Biochemist: A leucine lies among the strands of our site on SecB, the protein-export chaperone from Enterococcus faecalis, with tyrosines and acidic residues nearby.

The target sequence is: MATITFKEYYLDKITYKENENYNQESENPLKISTNFNSDILFSKDNVLVSIEAELGDFGDEDCPFKLEVSLNGYFKYTVDKDDSNDVEQLKQLVTQNALAILYPYLRNVVSDVTLKSNRFPAYILPVMNIAELMKKKDSIKIYDIEDLKSND

The starting nanobody is: EVQLVESGGGLVQAGGSLRLFCAASGFTFDRYDMAWLRQAPGKRREWVAYITTEYFPFYADSVRDRFTISRDNAKNTVSLQMNSLKPEDTAIYFCAALPKFRASLHIKGGRPLHWGQGTQVTVSS

Predicted structure:
């Protein structure tokens, strides 16, 4: 098994812009699409994880805004000696846990930003298994420090 | 103008220690990740250690537990503490500035934005 320790997160990016195509006179419900992505950098005992939410679509007249929020989280992890020989399964487990830990923070930032716009109700990201959703959509990219190329 | 100036290299016996320093100027230091790279004679330049703007360190397996990278954003410096040195650590060591984490992952070929001139480390048996 692996033990994961959350050390801290920090905000990487927030961009918020009202949709100029939004129909102020529409009686339709607000439509806010959501997409997530993640980049993850592993080393032997630590991992840096991004999670980004992209909300909204300027082309939709029922969408009031576009919001992008990206967080980075830093984690330490340790591996039981008996489990050290299945590296791919380890990375998947650490990834699942790290994203699950970061997602509520992402929800809070999205809620806070949309609330502070003072134009529309706060948007609350739903409770879900975020790691499973993102895995199904192939929106997680995993890198190892040993595989980074810097000499070209 | 951007400058990265390495210092602290020299000749040391195997098992010894050495501390490298890098002084940075001419750019907004705390907006860049920093790294140490090295190039041994006849070999390609390789990553040694990497540290984010938020002080999170990463190491190549060959130097793990022996080397420690650190940075001081207030003083615009990066250092590399090298302990338990081996003859295989003999190389020119370069300080480098890189885009932040996600941007560095997406750059094909992974190329530092700025380099120092390097400092020689020689480890004798």
């Amino acid at each position: 098994m692996a033990t994961i320790t959350f050390k801290e997160y920090y905000l990487d990016k927030i961009t918020y812009k009202e949709n100029e195509n939004y129909n102020q006179e529409s009686e339709n419900p607000l439509k806010i699409s959501t997409n997530f992505n993640s980049d993850i950098l592993f080393s032997k005992d630590n991992v840096l994880v991004s999670i980004e939410a992209e909300l909204g679509d300027f082309g939709d007249e029922d969408c009031p805004f576009k919001l992008e929020v990206s967080l980075n989280g830093y984690f330490k992890y340790t591996v039981d000696k008996d489990d050290s020989n299945d590296v791919e399964q380890l990375k998947q487990l650490v990834t699942q846990n790290a994203l699950a830990i970061l997602y509520p923070y992402l929800r809070n930032v999205v809620s806070d930003v949309t609330l502070k716009s003072n134009r529309f109700p706060a948007y609350i990201l739903p409770v879900m298994n975020i790691a499973e959703l993102m895995k199904k959509k192939d929106s997680i990219k995993i890198y190892d420090i040993e595989d980074l190329k810097s000499n070209d | 103008e951007v400058q990265l100036v390495e210092s602290g290299g020299g000749l040391v016996q195997a098992g010894g220690s050495l501390r490298l320093f890098c002084a940075a100027s001419g750019f907004t230091f705390d907006r860049y990740d920093m790294a140490w790279l090295r190039q041994a004679p006849g070999k390609r330049r390789e990553w040694v250690a990497y540290i984010t703007t938020e002080y999170f360190p990463f190491y190549a397996d060959s130097v793990r537990d022996r080397f420690t990278i650190s940075r001081d954003n207030a003083k615009n410096t990066v250092s590399l503490q090298m302990n338990s040195l081996k003859p295989e650590d003999t190389a020119i060591y370069f300080c480098a500035a890189l885009p932040k984490f996600r941007a560095s992952l997406h750059i094909k070929g992974g190329r530092p934005l700025h380099w120092g001139q390097g400092t020689q480390v020689t480890v004798s048996s």

Structural biologist: All structures and binding effects here are computed predictions, not laboratory measurements.

Biochemist: Take the nanobody swap R102S, in CDR3. Arg102 forms salt bridges with target Asp39 and Glu52 and hydrogen bonds with Asn37 and Ser50. Which way does affinity shift?

Structural biologist: Upward, by prediction, so this becomes the baseline. Ser102 only grazes the target, but binder Phe101 gains packing against target Ile40 and a backbone hydrogen bond to Asn72. A smaller residue may let the loop settle, outweighing the lost salt bridges.

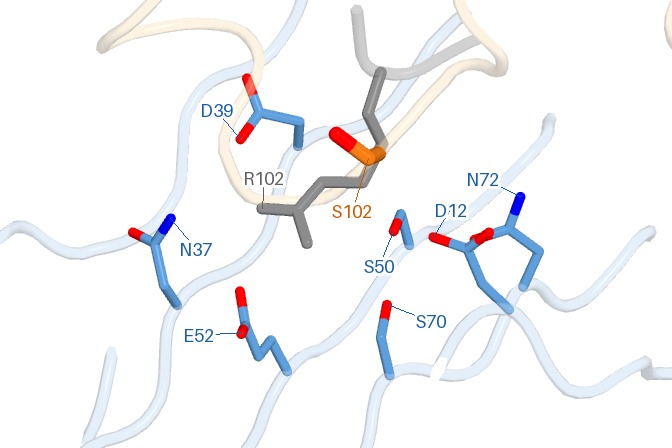
R102S, with the old side chain gray, the new one orange, and target residues including Asp39, Ser50 and Glu52 blue. Throughout, dashed lines are the polar contacts of just the one model drawn; the text counts only contacts that most of the models share.

Biochemist: Imagine the baseline with only T52W, in CDR2. Thr52 brushes target Tyr10 and Leu48. How does affinity compare?

Structural biologist: It is predicted to be far lower. No reliable binding arrangement emerges; perhaps there is no room for an indole.

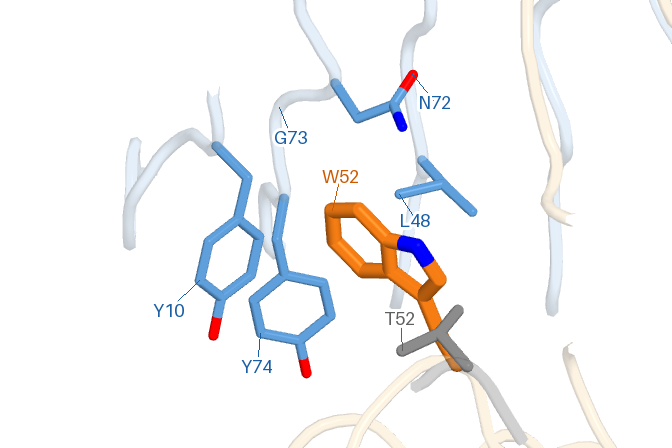
T52W beside target Tyr10, Leu48 and Tyr74.

Biochemist: Gly109, in CDR3, has no consistent target contact. Is G109E likely to harm binding?

Structural biologist: No, a benefit is predicted, and it joins the baseline. Glu109 lightly touches target Tyr143 and Lys149, while binder Trp115 shifts from target Ser150 to Asn151. Attraction to the lysine may help, though the contact is slight.

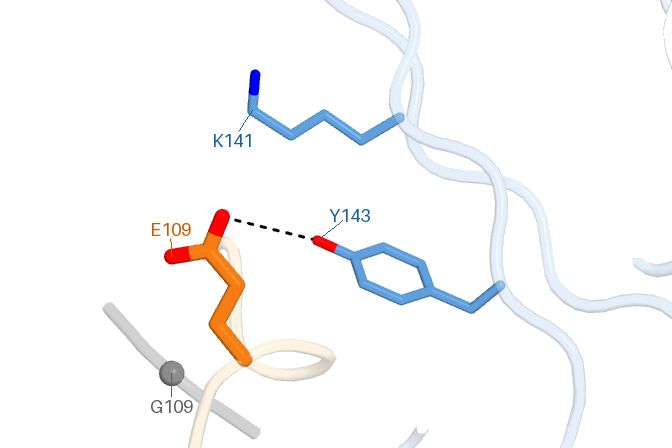
G109E with target Lys141 and Tyr143.

Biochemist: Binder Thr52 now just skims target Leu48. How does T52N fare?

Structural biologist: Far worse, with no dependable modelled complex. Since both asparagine and tryptophan lose, threonine's compact, branched shape may support the loop. Its sparse target contacts don't explain the effect.

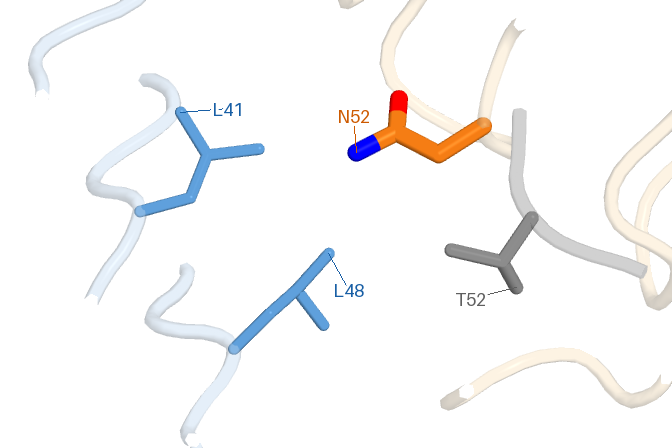
T52N near target Leu41 and Leu48.

Biochemist: Phe56, in CDR2, rests against target Glu8, Tyr10 and Tyr74. Should I expect F56E to boost binding?

Structural biologist: No, expect a steep decline. The binder cannot be placed with confidence, plausibly because aromatic packing disappears and a negative charge arrives beside target Glu8.

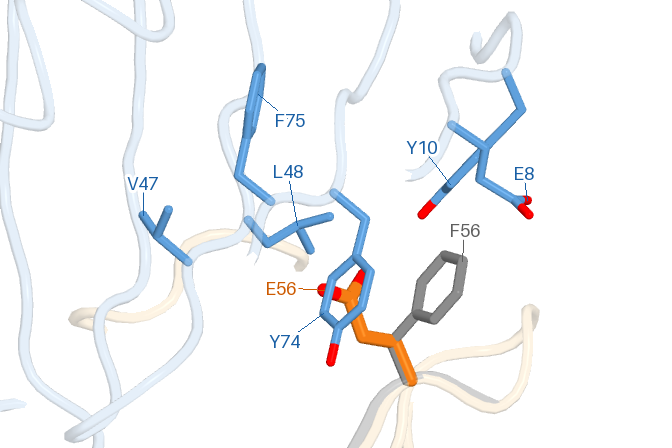
F56E with target Glu8, Tyr10 and Tyr74.

Biochemist: In the same loop, Glu54 leans on target Tyr10. How's binding affected by E54V?

Structural biologist: Very negatively, in the prediction. Valine still meets Tyr10, but binder Pro57 loses its backbone hydrogen bond to target Asn46. A branched, nonpolar side chain may shift the loop.

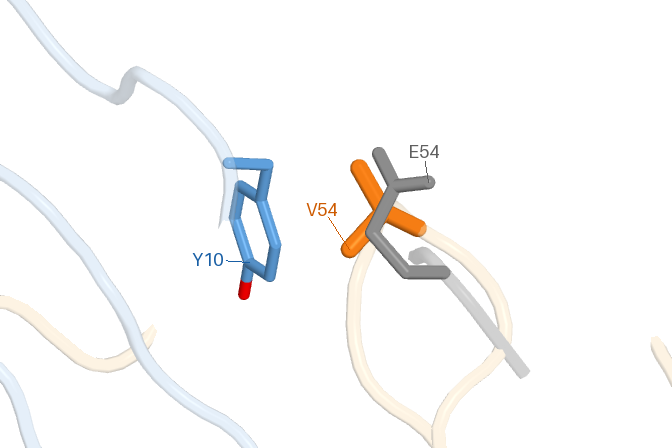
E54V beside target Tyr10.

Biochemist: Phe58, also in CDR2, nestles among target Leu41, Ser43, Asn46, Val47, Leu48 and Tyr74. Predict the direction for F58R.

Structural biologist: Sharply downward for computed affinity, with no convincing docked arrangement. This largely nonpolar pocket probably cannot compensate for burying a charge.

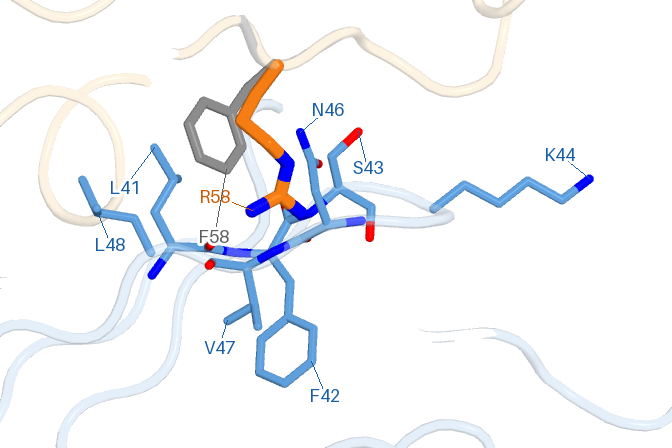
F58R among target Leu41, Asn46 and Leu48.

Biochemist: Suppose the only swap is Y50R. That CDR2 tyrosine lies against target Leu41, Ile145 and Leu148. How does affinity compare?

Structural biologist: Expect it far below the baseline's. The binding position becomes uncertain. Those aliphatic side chains presumably suit a ring better than a charged group.

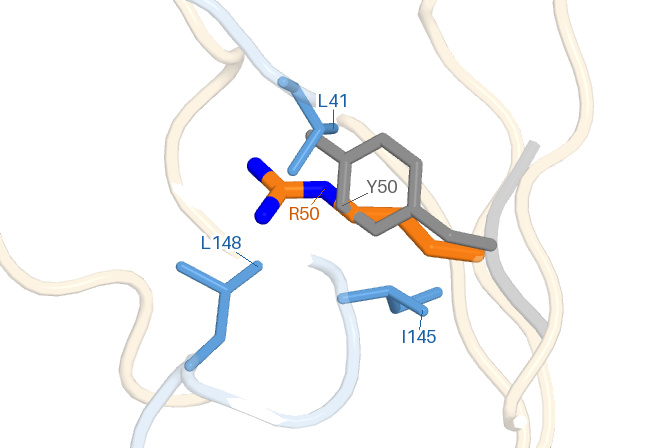
Y50R with target Leu41, Ile145 and Leu148.

Biochemist: Ser104, in CDR3, grazes target Asp12, Lys13, Glu52 and Ser70. Is S104D likely to hurt?

Structural biologist: Yes, severe harm is predicted, and no trustworthy complex results. The new carboxylate may be repelled by target Asp12 and Glu52.

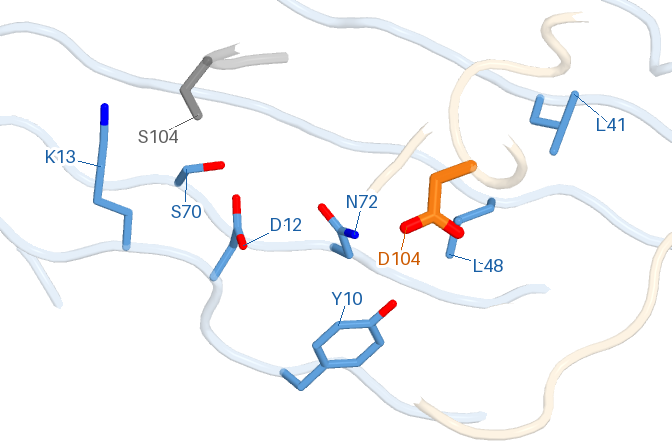
S104D near target Asp12, Lys13 and Ser70.

Biochemist: In the baseline, binder Ser102 hydrogen-bonds to target Asp12. How does S102H fare?

Structural biologist: It fares worse in the model. Histidine loses that bond and only brushes target Asp12, Asp39, Ser50 and Ser70. Together with arginine's result, this suggests a small polar residue fits best.

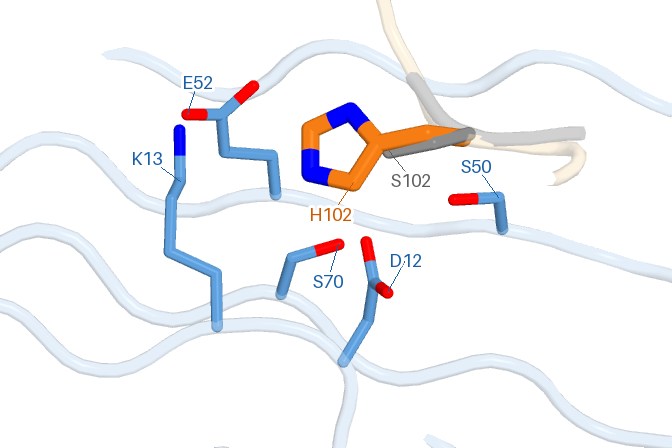
S102H with target Asp12, Ser50 and Ser70.

Biochemist: Back to binder Phe58, in its pocket by target Leu41, Leu48 and Tyr74. Should I expect a boost from F58Y?

Structural biologist: No, expect a large drop, with no well-defined binding mode. The ring remains, so the added hydroxyl may be crowded or buried without a partner.

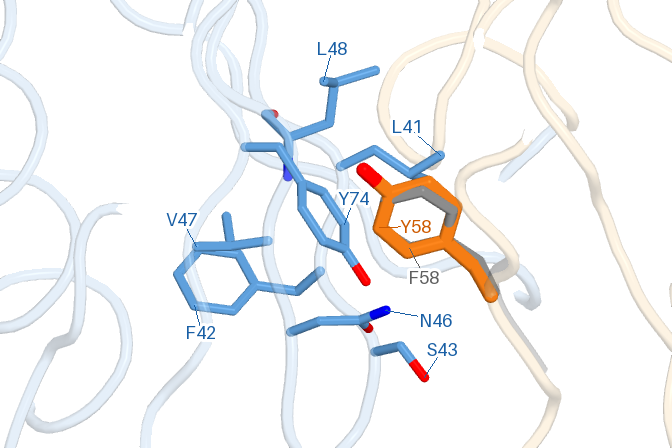
F58Y among target Leu41, Ser43, Leu48 and Tyr74.

Biochemist: Gly110, in CDR3, makes only glancing contact with target Lys149. How's binding affected by G110L?

Structural biologist: Very positively, by prediction, and the baseline takes it on. Leu110 packs against target Tyr143 and Leu148, probably covering nonpolar surface that glycine cannot reach. Binder Ala103 also gains a backbone hydrogen bond to target Asn37.

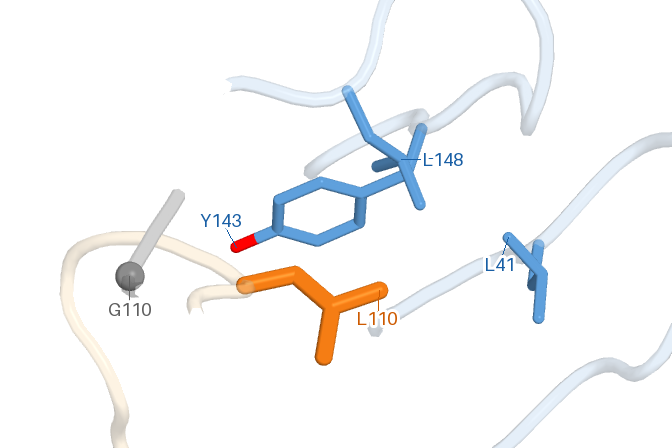
G110L with target Leu41, Tyr143 and Leu148.

Biochemist: With that leucine against target Tyr143 and Leu148, which way does L110D move affinity?

Structural biologist: Steeply downward, the model says. Asp110 gives up that packing and merely skims target Lys149, and binder Ala103 loses its bond to target Asn37. Aspartate is roughly leucine's shape, so nonpolar character seems to be what counts.

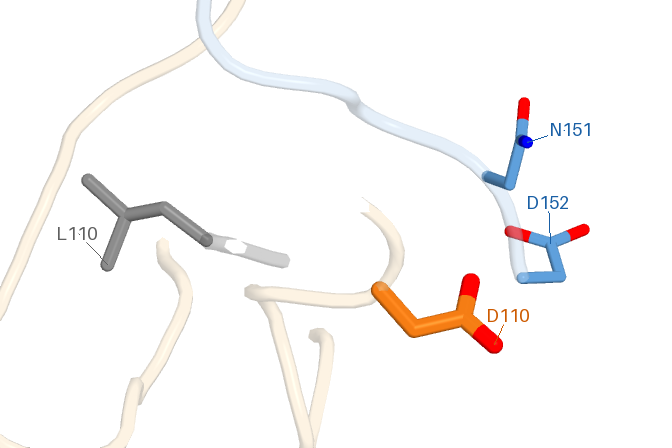
L110D with target Asn151 and Asp152.

Biochemist: Binder Ala103 fits against target Asn37, Ser38, Ser50 and Ile51, its backbone hydrogen-bonding to Asn37 and Ser50. How would a version with just A103V compare?

Structural biologist: Its predicted affinity is much lower. Valine also reaches target Glu52, but the Asn37 bond goes, as do hydrogen bonds from binder Ser104 and His106 to target Asp12 and Glu52, respectively. The extra bulk probably nudges CDR3 out of place.

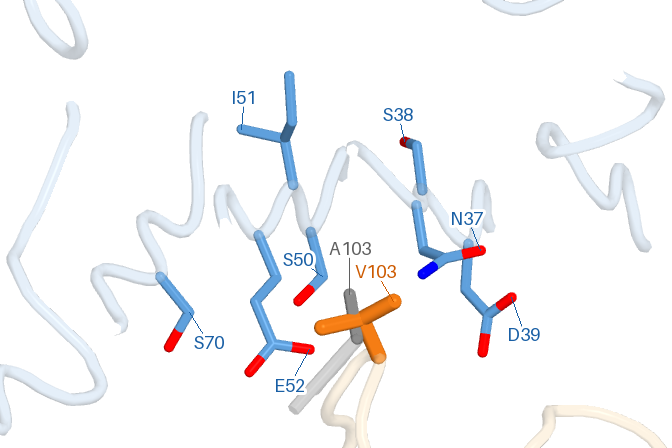
A103V among target Asn37, Ser38, Ser50 and Glu52.

Biochemist: Binder Phe58 keeps the same pocket contacts now that the baseline carries Leu110. Is F58Y harmful in this setting?

Structural biologist: Yes, predicted binding is again far worse, without a credible placement. The change in CDR3 apparently does nothing to accommodate the hydroxyl.

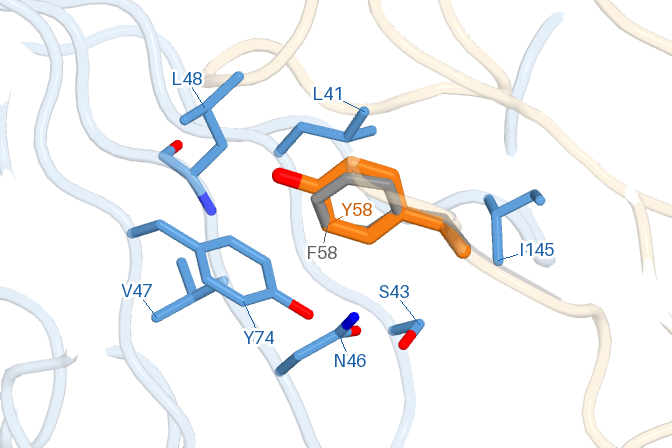
F58Y with target Leu41, Leu48, Tyr74 and Ile145.

Biochemist: Tyr59, in CDR2, lightly touches target Ser43, Ile145 and Glu146. How does the step to Y59P fare?

Structural biologist: Far worse, by prediction. Proline still grazes Ser43 and Ile145, but binder Asp61 loses packing with target Glu146, and binder Ala103 loses its hold on target Asn37. Proline's constrained backbone may distort the segment beside binder Phe58.

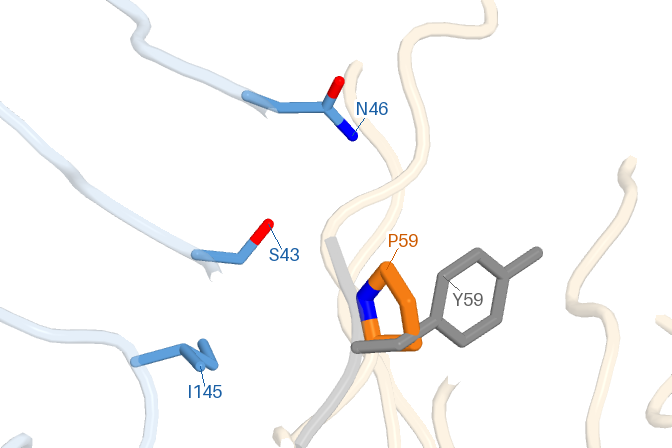
Y59P near target Ser43, Asn46 and Ile145.

Biochemist: Which design ranks highest overall?

Structural biologist: R102S+G109E+G110L, predicted to bind far better than the start, with a confidently modelled interface.

Its sequence is: EVQLVESGGGLVQAGGSLRLFCAASGFTFDRYDMAWLRQAPGKRREWVAYITTEYFPFYADSVRDRFTISRDNAKNTVSLQMNSLKPEDTAIYFCAALPKFSASLHIKELRPLHWGQGTQVTVSS

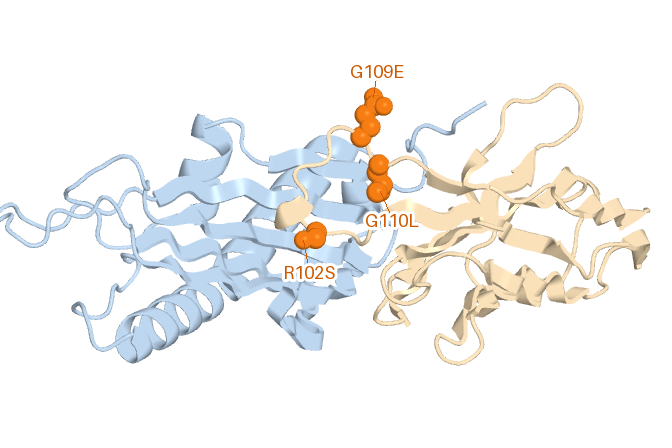
The whole complex, with the target pale blue, the binder pale orange, and the R102S+G109E+G110L side chains as orange spheres.

Biochemist: What does this target want from a binder?

Structural biologist: The predictions favor aromatic CDR2 residues: Tyr50 against target Leu41, Phe56 against target Tyr10 and Tyr74, and Phe58 in the pocket by target Leu41 and Leu48. In CDR3, they favor nonpolar Leu110 on target Tyr143 and Leu148, and acidic Glu109, which in this design forms a salt bridge with target Lys149. Small residues at binder positions 102 to 104 allow hydrogen bonds to target Asp12, Asn37 and Ser50.

On the binder, they also favor keeping Thr52 and Glu54, and avoiding charge at 50, 56, 58 or 110, a hydroxyl on Phe58, bulk at 102 or 103, aspartate at 104, and proline at 59.